# An antibody against beta-L-arabinobiosidase, edit by edit

Our starting design was an antibody Fv with no clear place to sit: the modelling could not settle how it met its target, the beta-L-arabinobiosidase HypBA2 of Bifidobacterium longum subsp. longum. Every structure and binding effect here came from computed models, and none was measured.

The target sequence: TNVDSASKSTTNVAKDADVTGTTYAEKDTNYPAKNAVDGKTVMESFWGTKGSENKTDTLNIKFKDGKQKIDDIRLYFYQSSSSQTISGYAEPANYKLEYQKDDGTWAPIADQVRTPNYAGANYNRIQFTPVETTTIRVTFTPQAGMAVGVKEIEAYNT

The starting design: VH: QVQLVQSGAEVKKPGASVKVSCKAFGYTFTGHYLHWVRQAPGQGLEWVGWINPNSGDTNYAQKFQGRVTMTRDTSISTAYMELSRLRSDDTAVYYCARVRWGYDAFDIWGQGTMVTVSS VL: DIQMTQSPSSVSASVGDRVTIACRASQSISSYLNWYQQRPGKAPQLLIYAASYLQSGVPSRFSGSGSGTDFTLTINSLQPEDFATYYCQQSYYTPWTFGGGTKLEIK

Computed backbone of the complex, before any changes:
């Protein structure tokens, strides 16, 4: 309807989010969690898990403007190539998307349509039944022998 | 109608191999992982592994490493599970199942394929 | 591997009864807990996903609750078609694992 079209937003509500609670950042590199929410999808601006001994690592995204309605998440992975100086990164084998409910507990995001269906090497779009939340988290299972690099995570109400 | 249709029952001798097929209807085959789960007579459900039909990547339960091979043919929307060096305790119904994204739940199951291993 | 402990292993009940089945994970699985119903001779069917959400077409007399390690399936006002075996299953960690099952029988 006309009202629904007028209420849609192109604002990325994850930009500059509070990433406190993210489970890992490489101690000896410049790839902290904040790189995943800085609005940049460039090669050297990513959150990296190289050196993590965790079986999975979780990126925690608390929206700076409080509770938001979202239905569209975009994930951009870093992957190493033969021409790159930063080695050991590939898209994850799996990622799990959750939102925080008002009572502080976590729930999976319902009815996801993923494009591509698996973790794509760079760009991933996940559309879903809208949720209202202050915080999302994404848990990554790396491919064997690799680390996960997240260039950016974006969240929209489309 | 979304469904998974599996090949018919098999009777095998110990040491042989079996290959079970699972054909998908009514959805984009490459868009969902397929899992294989087995059930010995009178017993519970046991996870065997999964295949990503888009890439062909697989993950197998440790118990089956070295004996199971999961493949697919995307041109006919069909997945396969081959189990080798069969033993009598491999006698089971073998199911394929589709994963519902986001929850990793098996929302569509094939009808099952009985594999009987006896001398 | 995550062990899923399901109790009771069997329960005898009458049409109209309320039944509760428990499932406990050996470590936290968040809400990645699914429930399946399996009638004799048939493939399992999804009842509940993400601990508490009913699959399309599942009657409202079925409900699920829990998070973390302790989960419950409840069937209110049993019907004849509900006599089956019920399985919980976690999908948080590979390998995905099932509970041992609960057989629900007519008293």
């Amino acid at each position: 309807t006309n009202v629904d079209s007028a209420s849609k937003s192109t604002t990325n509500v994850a930009k500059d989010a509070d990433v406190t609670g993210t489970t890992y950042a490489e101690k000896d590199t410049n790839y902290p969690a904040k790189n995943a929410v800085d609005g940049k999808t460039v090669m050297e601006s990513f959150w990296g898990t190289k050196g993590s001994e965790n079986k999975t690592d979780t990126l925690n995204i608390k929206f700076k403007d409080g509770k938001q309605k979202i239905d569209d998440i975009r994930l951009y992975f870093y992957q190493s190539s033969s021409s790159q100086t930063i080695s050991g990164y590939a898209e994850p084998a799996n990622y799990k998307l959750e939102y925080q409910k008002d009572d502080g507990t976590w729930a999976p995001i319902a009815d996801q349509v993923r494009t591509p269906n698996y973790a794509g090497a760079n760009y991933n779009r996940i559309q879903f039944t809208p949720v209202e939340t202050t915080t999302i988290r994404v848990t990554f299972t790396p491919q064997a022998g690799m680390a996960v690099g997240v260039k950016e995570i974006e969240a929209y109400n489309t | 109608q979304v469904q998974l249709v599996q090949s018919g029952a098999e009777v095998k001798k110990p040491g042989a191999s079996v290959k079970v097929s699972c054909k998908a209807f009514g959805y984009t085959f490459t868009g969902h992982y397929l899992h294989w789960v087995r059930q010995a007579p009178g017993q519970g459900l046991e996870w065997v592994g999964w295949i990503n039909p888009n890439s062909g990547d697989t993950n197998y339960a440790q118990k089956f490493q070295g004996r199971v091979t999961m493949t697919r043919d995307t041109s006919i929307s069909t997945a396969y599970m081959e189990l080798s060096r069969l033993r009598s305790d491999d006698t089971a119904v073998y199911y394929c199942a589709r994963v519902r994204w986001g929850y990793d739940a098996f929302d569509i199951w094939g009808q099952g394929t009985m594999v009987t291993v006896s001398s | 591997d995550i062990q899923m402990t399901q109790s009771p292993s069997s329960v005898s009940a009458s049409v109209g009864d309320r039944v509760t089945i428990a499932c406990r994970a050996s470590q936290s699985i968040s809400s990645y807990l699914n429930w399946y119903q399996q009638r004799p001779g048939k493939a399992p069917q999804l009842l509940i996903y993400a601990a508490s959400y009913l699959q399309s077409g599942v009657p409202s007399r079925f409900s699920g609750s829990g998070s973390g390690t302790d989960f419950t399936l409840t069937i209110n006002s049993l019907q004849p078609e509900d006599f089956a075996t019920y399985y919980c299953q976690q999908s948080y960690y590979t390998p995905w694992t099932f509970g041992g099952g609960t057989k629900l029988e007519i008293k």

Numbering runs sequentially along each chain shown, with antibody residues marked VH or VL. At each step, a script edited the best design so far, which I'll call the parent sequence.

## CDR-H1, CDR-H2 and their companion loops

Step 1 combined VH G31S, VH H32Y and VL Y53S. On this prediction, the edits would leave binding as poor as before. Neither design had a reliable pose, so there were no contacts to interpret, and the starting design remained the parent sequence.

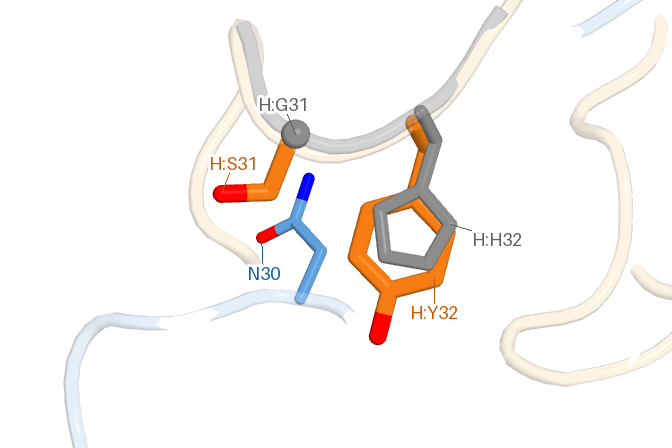
VH G31S and H32Y near target N30, with the old binder laid onto the new pose, old side chains in gray, new ones in orange and target residues in blue. These views use one predicted model apiece and draw its polar contacts as dashes; only those that persist from model to model count as bonds in the text.

Step 2 was VH D57Y, and predicted binding went up sharply. The antibody now took a definite position, with this CDR-H2 tyrosine resting against target A93 and Q143. A neutral ring may have suited that uncharged patch better than aspartate, whose charge is costly to take out of water. This became the parent sequence.

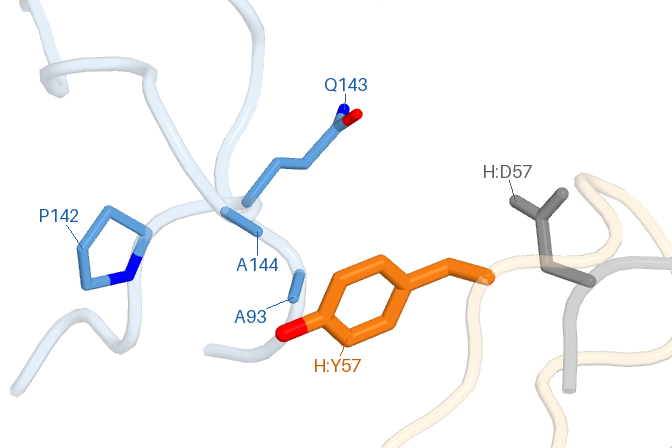
VH D57Y beside target A93, P142, Q143 and A144.

In step 3, VH Y57D, VH W101Y and VL Y53S made for a far worse predicted binder. In the parent sequence, VH W101 of CDR-H3 had lain against target R114 and N117 and hydrogen-bonded to the latter's backbone, while VL Y53 had no lasting contact. With the tryptophan replaced and the VH Y57 ring gone, the pose became uncertain again. No single edit could be blamed, and none was kept.

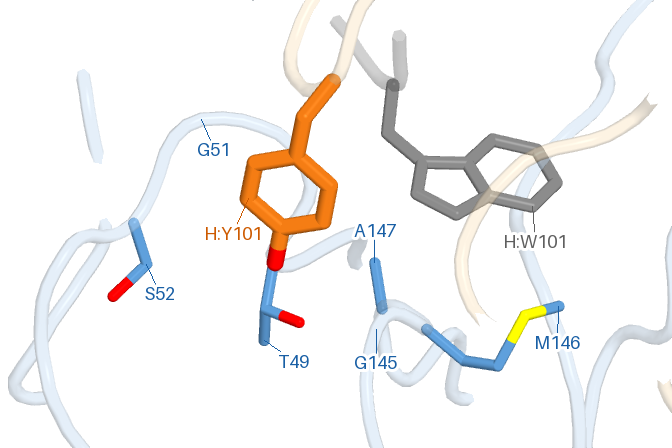
VH W101Y, with the old binder laid onto the new pose, near target T49, S52 and M146.

For step 4, with VH Y57D, VL S28D and VL Y53S, the computed change in binding was a large decrease. Neither VL position had held a steady contact, so the only direct contacts edited away were those of VH Y57 with target A93 and Q143. That loss, or the added negative charge, may explain why no dependable pose emerged. The parent sequence stood.

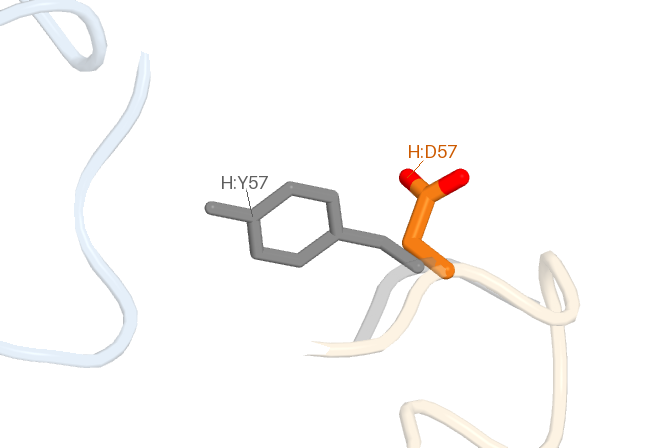
VH Y57D, with the old binder laid onto the new pose and no target residue close enough to draw.

Step 5 tried VH N54R, VH Y57D and VL Y53S. By the model's account, they would make binding much weaker. VH N54 had leaned on target Y118, so this set disturbed neighbouring CDR-H2 contacts, and the antibody could no longer be placed reliably. A long, charged arginine may have fitted badly there, but its effect was not isolated. These edits were dropped.

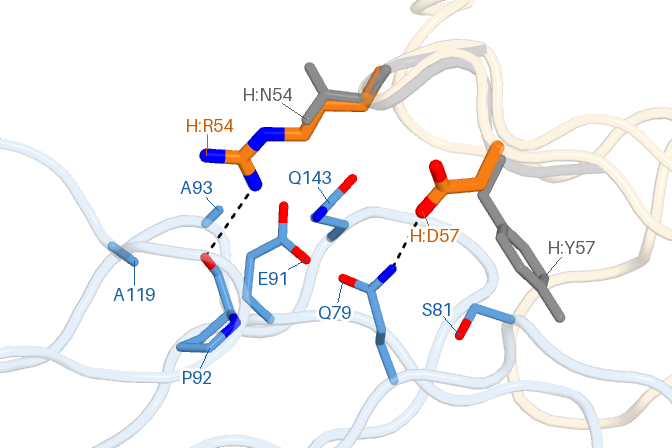
VH N54R and Y57D, with the old binder laid onto the new pose, near target E91, A93, A119 and Q143.

## The VL loops and VH position 57

Step 6 brought VH Y57D, VL Y32W and VL Y53S, and predicted binding stayed about where it was. VH D57 only grazed target Q143, yet the pose held. In CDR-L1, VL W32 covered target K96, E98 and P108 as the tyrosine had, and added a hydrogen bond to that glutamate. VL Y93 also came against target K55. These gains perhaps offset the lost ring, but the parent sequence was retained.

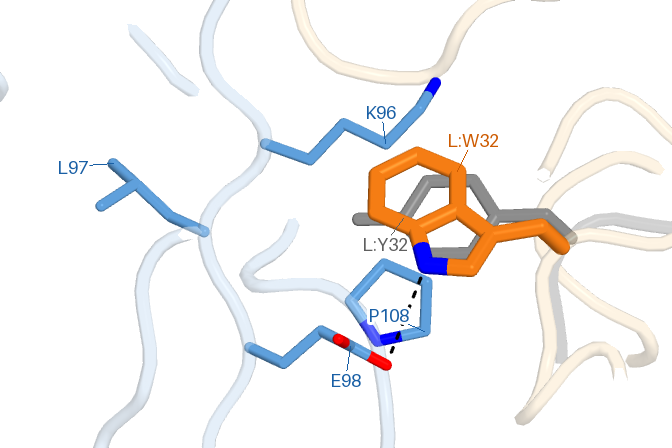
VL Y32W beside target K96, L97, E98 and P108.

In step 7, VH Y57G with VL Y53S made for an essentially unchanged binder in the model. Glycine gave up the packing on target A93 and Q143, VL position 53 still had no stable partner, and VL D1 gained a salt bridge to target K55. So the ring was dispensable, and the gain in step 2 may have owed much to removing the aspartate. Neither edit was carried forward.

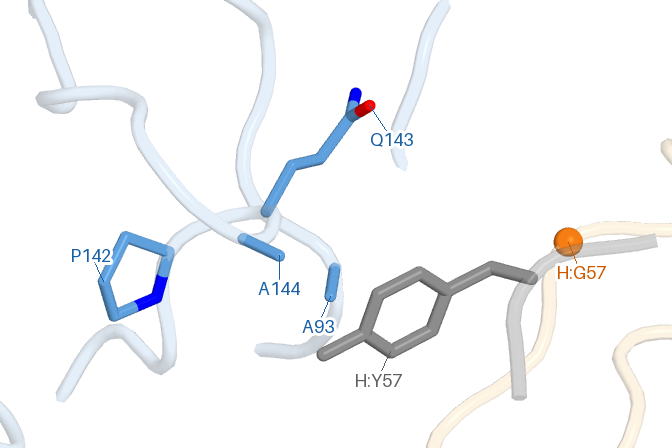
VH Y57G beside target A93, P142, Q143 and A144.

Step 8 joined VH Y57D to VL Q27E, Y53R, Y92W and T94Y. The predicted change in binding was a slight increase. Previously idle positions reached the target: VL E27 paired its negative charge with target K55, VL R53 lay against target A110, and VL Y94 brushed target N94. In CDR-L3, VL W92 kept the packing on target K96 and added target T139, but gave up the tyrosine's hydrogen bonds to target E98 and R137.

Meanwhile, VH R100 gained a salt bridge to target D111, and VH G102 bonded backbone to backbone with target D111 and Q112. Against that, VH position 57 lost its contacts, VH Y33 its bond to the target A93 backbone, and VH W101 its packing on target R114. Such trading may explain the small net gain. The whole set entered the parent sequence, including the return to VH D57.

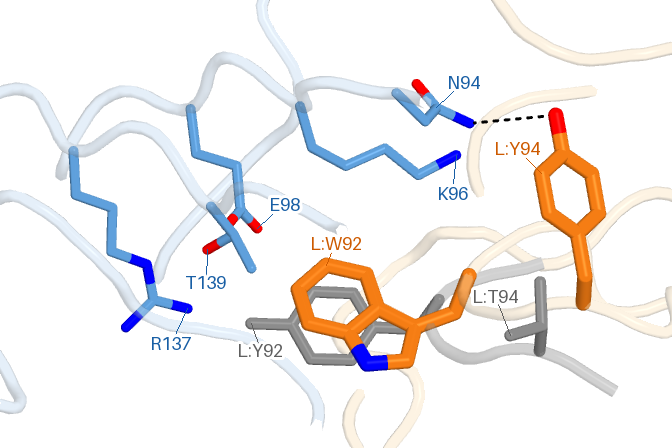
VL Y92W and T94Y with target N94, K96, E98, R137 and T139.

## CDR-H3 and the loops around it

Step 9 rewrote part of CDR-H3 with VH R100W, W101Y and G102S. On this prediction, binding would be far stronger. VH W100 forfeited the salt bridge to target D111 and found no steady partner. Where VH W101 had touched target V113 and N117, the tyrosine packed against target R114, N117 and Y118, and its backbone hydrogen-bonded to that arginine. VH S102 lost glycine's bond to target D111 but held target Q112 through packing and hydrogen bonds.

Nearby, VH Y103 reached target A110 and the target D111 backbone, VL R53 left target A110, and VH W50 met target A93. A smaller ring followed by a small hydroxyl side chain plausibly let the loop seat more closely, though the credit belonged to the group. All were carried forward.

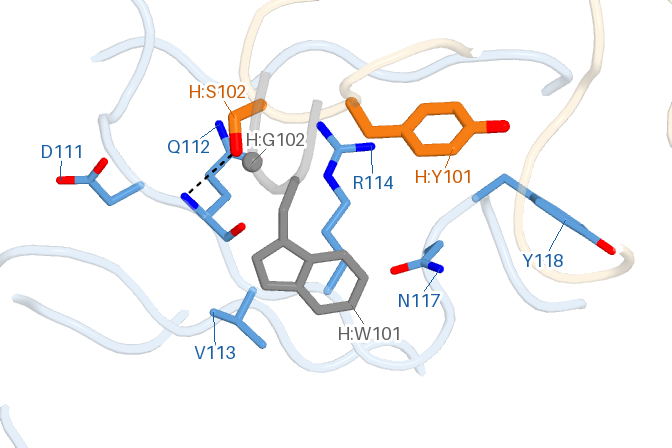
VH G102S and W101Y along target D111, Q112, V113, R114, N117 and Y118.

With step 10, VH D57N and VL Y93T, expected binding hardly moved. VH N57 turned a glancing contact with target Q143 into a hydrogen bond, while the shorter VL T93 only skimmed target K55 and T56, where tyrosine had packed. VL R53 gained a salt bridge to target D111, and the VL Y94 backbone bonded to target K55. New polar contacts seemingly balanced lost packing, and the parent sequence stood.

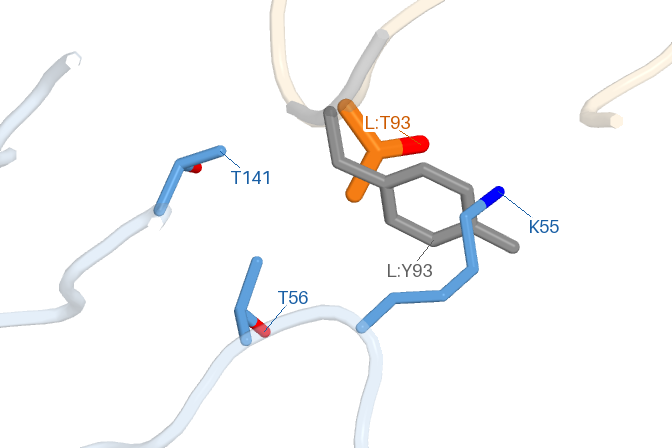
VL Y93T beside target K55, T56 and T141.

Step 11, VH T30M, made for a predicted binder of much the same strength. This CDR-H1 position bonded to target Y118 through its backbone, which methionine could offer as well as threonine. VL D1 and VL Y94 picked up polar contacts with target K55 to no evident benefit, and the edit was left behind.

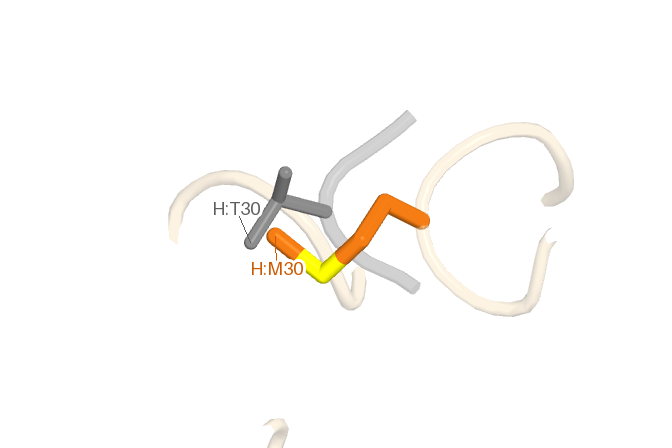
VH T30M, with no target residue close enough to draw.

For step 12, VH Y33F and N52H, the computed change in binding was close to none. Both positions packed against target Y118 before and after, suggesting that this contact could spare the hydroxyl and accommodate an imidazole. The VH T30 backbone gained a bond to target N117 and VL Y93 reached target T141, while VH W50 slipped off target A93. The pair was not kept.

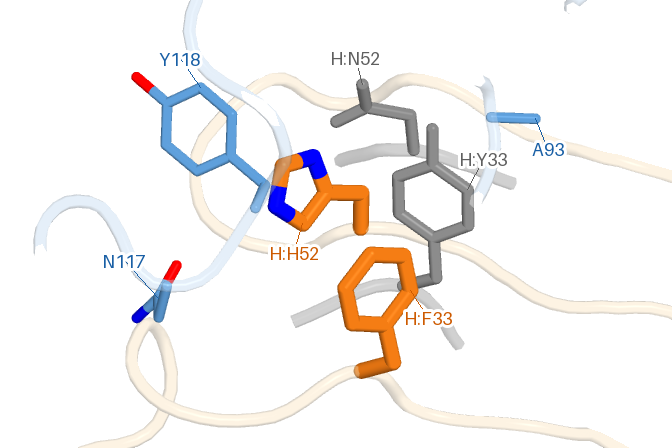
VH Y33F and N52H around target A93, N117 and Y118.

Step 13 took VH D57N alone, which the model suggested would make binding scarcely different. Acid and amide alike merely brushed target Q143, and VH N52 lost its packing on target Y118. In this background, the charge at VH position 57 seemed to matter little. The parent sequence kept its aspartate.

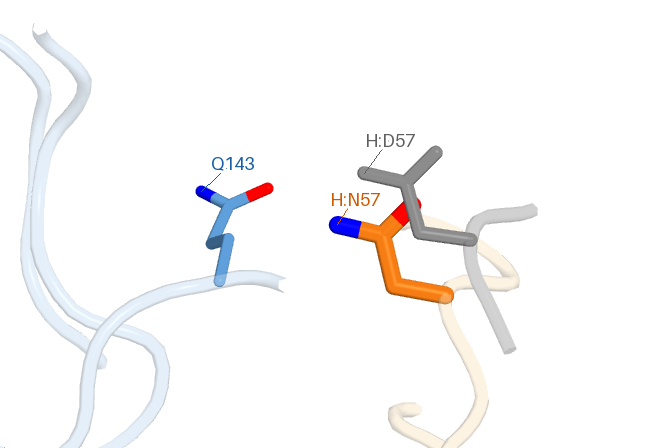
VH D57N beside target Q143.

Step 14 paired VH V99I with VH Y101H, and predicted binding went up. Neither residue at VH position 99 made a lasting target contact, so any effect there was presumably indirect. VH H101 stopped packing on target R114 but kept its backbone bond to it, and still lay against target N117 and Y118.

VH Y103 exchanged its packing on target A110 for hydrogen bonds to the backbone of target I109 and Q112. VH N54 gained a bond to target Y118, while VH D104 lost one to target N94. The edits may have adjusted the loop to suit its neighbours, and both were kept.

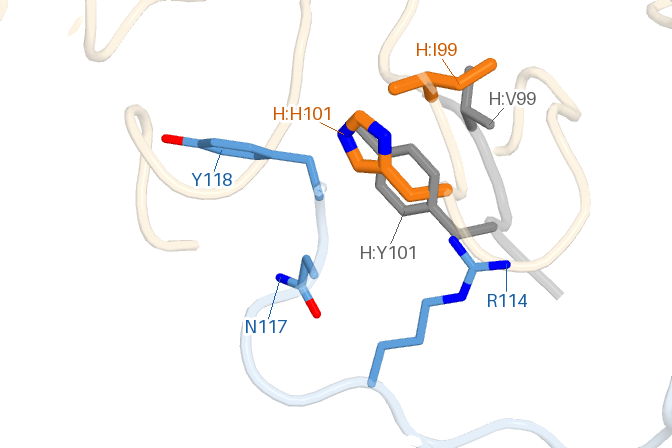
VH Y101H and V99I with target R114, N117 and Y118.

## The whole interface

Step 14 gave the best design overall, with a confidently modelled interface and predicted binding far better than at the start. It carried VH V99I, R100W, W101H and G102S, with VL Q27E, Y53R, Y92W and T94Y.

The final design: VH: QVQLVQSGAEVKKPGASVKVSCKAFGYTFTGHYLHWVRQAPGQGLEWVGWINPNSGDTNYAQKFQGRVTMTRDTSISTAYMELSRLRSDDTAVYYCARIWHSYDAFDIWGQGTMVTVSS VL: DIQMTQSPSSVSASVGDRVTIACRASESISSYLNWYQQRPGKAPQLLIYAASRLQSGVPSRFSGSGSGTDFTLTINSLQPEDFATYYCQQSWYYPWTFGGGTKLEIK

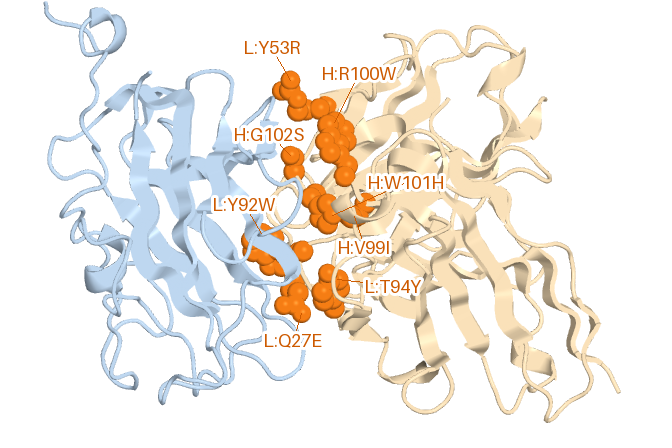
The final complex, with the target in pale blue, the binder in pale orange and side chains that differ from the start as orange spheres.

So what did this target want? The predictions favored a CDR-H3 that hydrogen-bonded along target I109 to R114, largely to backbone. That meant a modest polar ring at VH 101, a small serine at VH 102 and a tyrosine at VH 103, although the edits there were only tested in groups. VH 30 to 33 and VH N54 surrounded target N117 and Y118 with hydrogen bonds and aromatic packing.

Around target K96, the models favored aromatic side chains at VL 32 and VL 92 and an acidic partner at VH 104, with tyrosines at VL 93 and VL 94 extending toward target K55, N94 and T141.

The thing to avoid was aspartate at VH 57 without added support from the VL loops, since every such design lacked a reliable pose. Once the interface was established, extra polar contacts to target K55 or Q143 bought little, and the clearer predicted gains came from the fit of CDR-H3.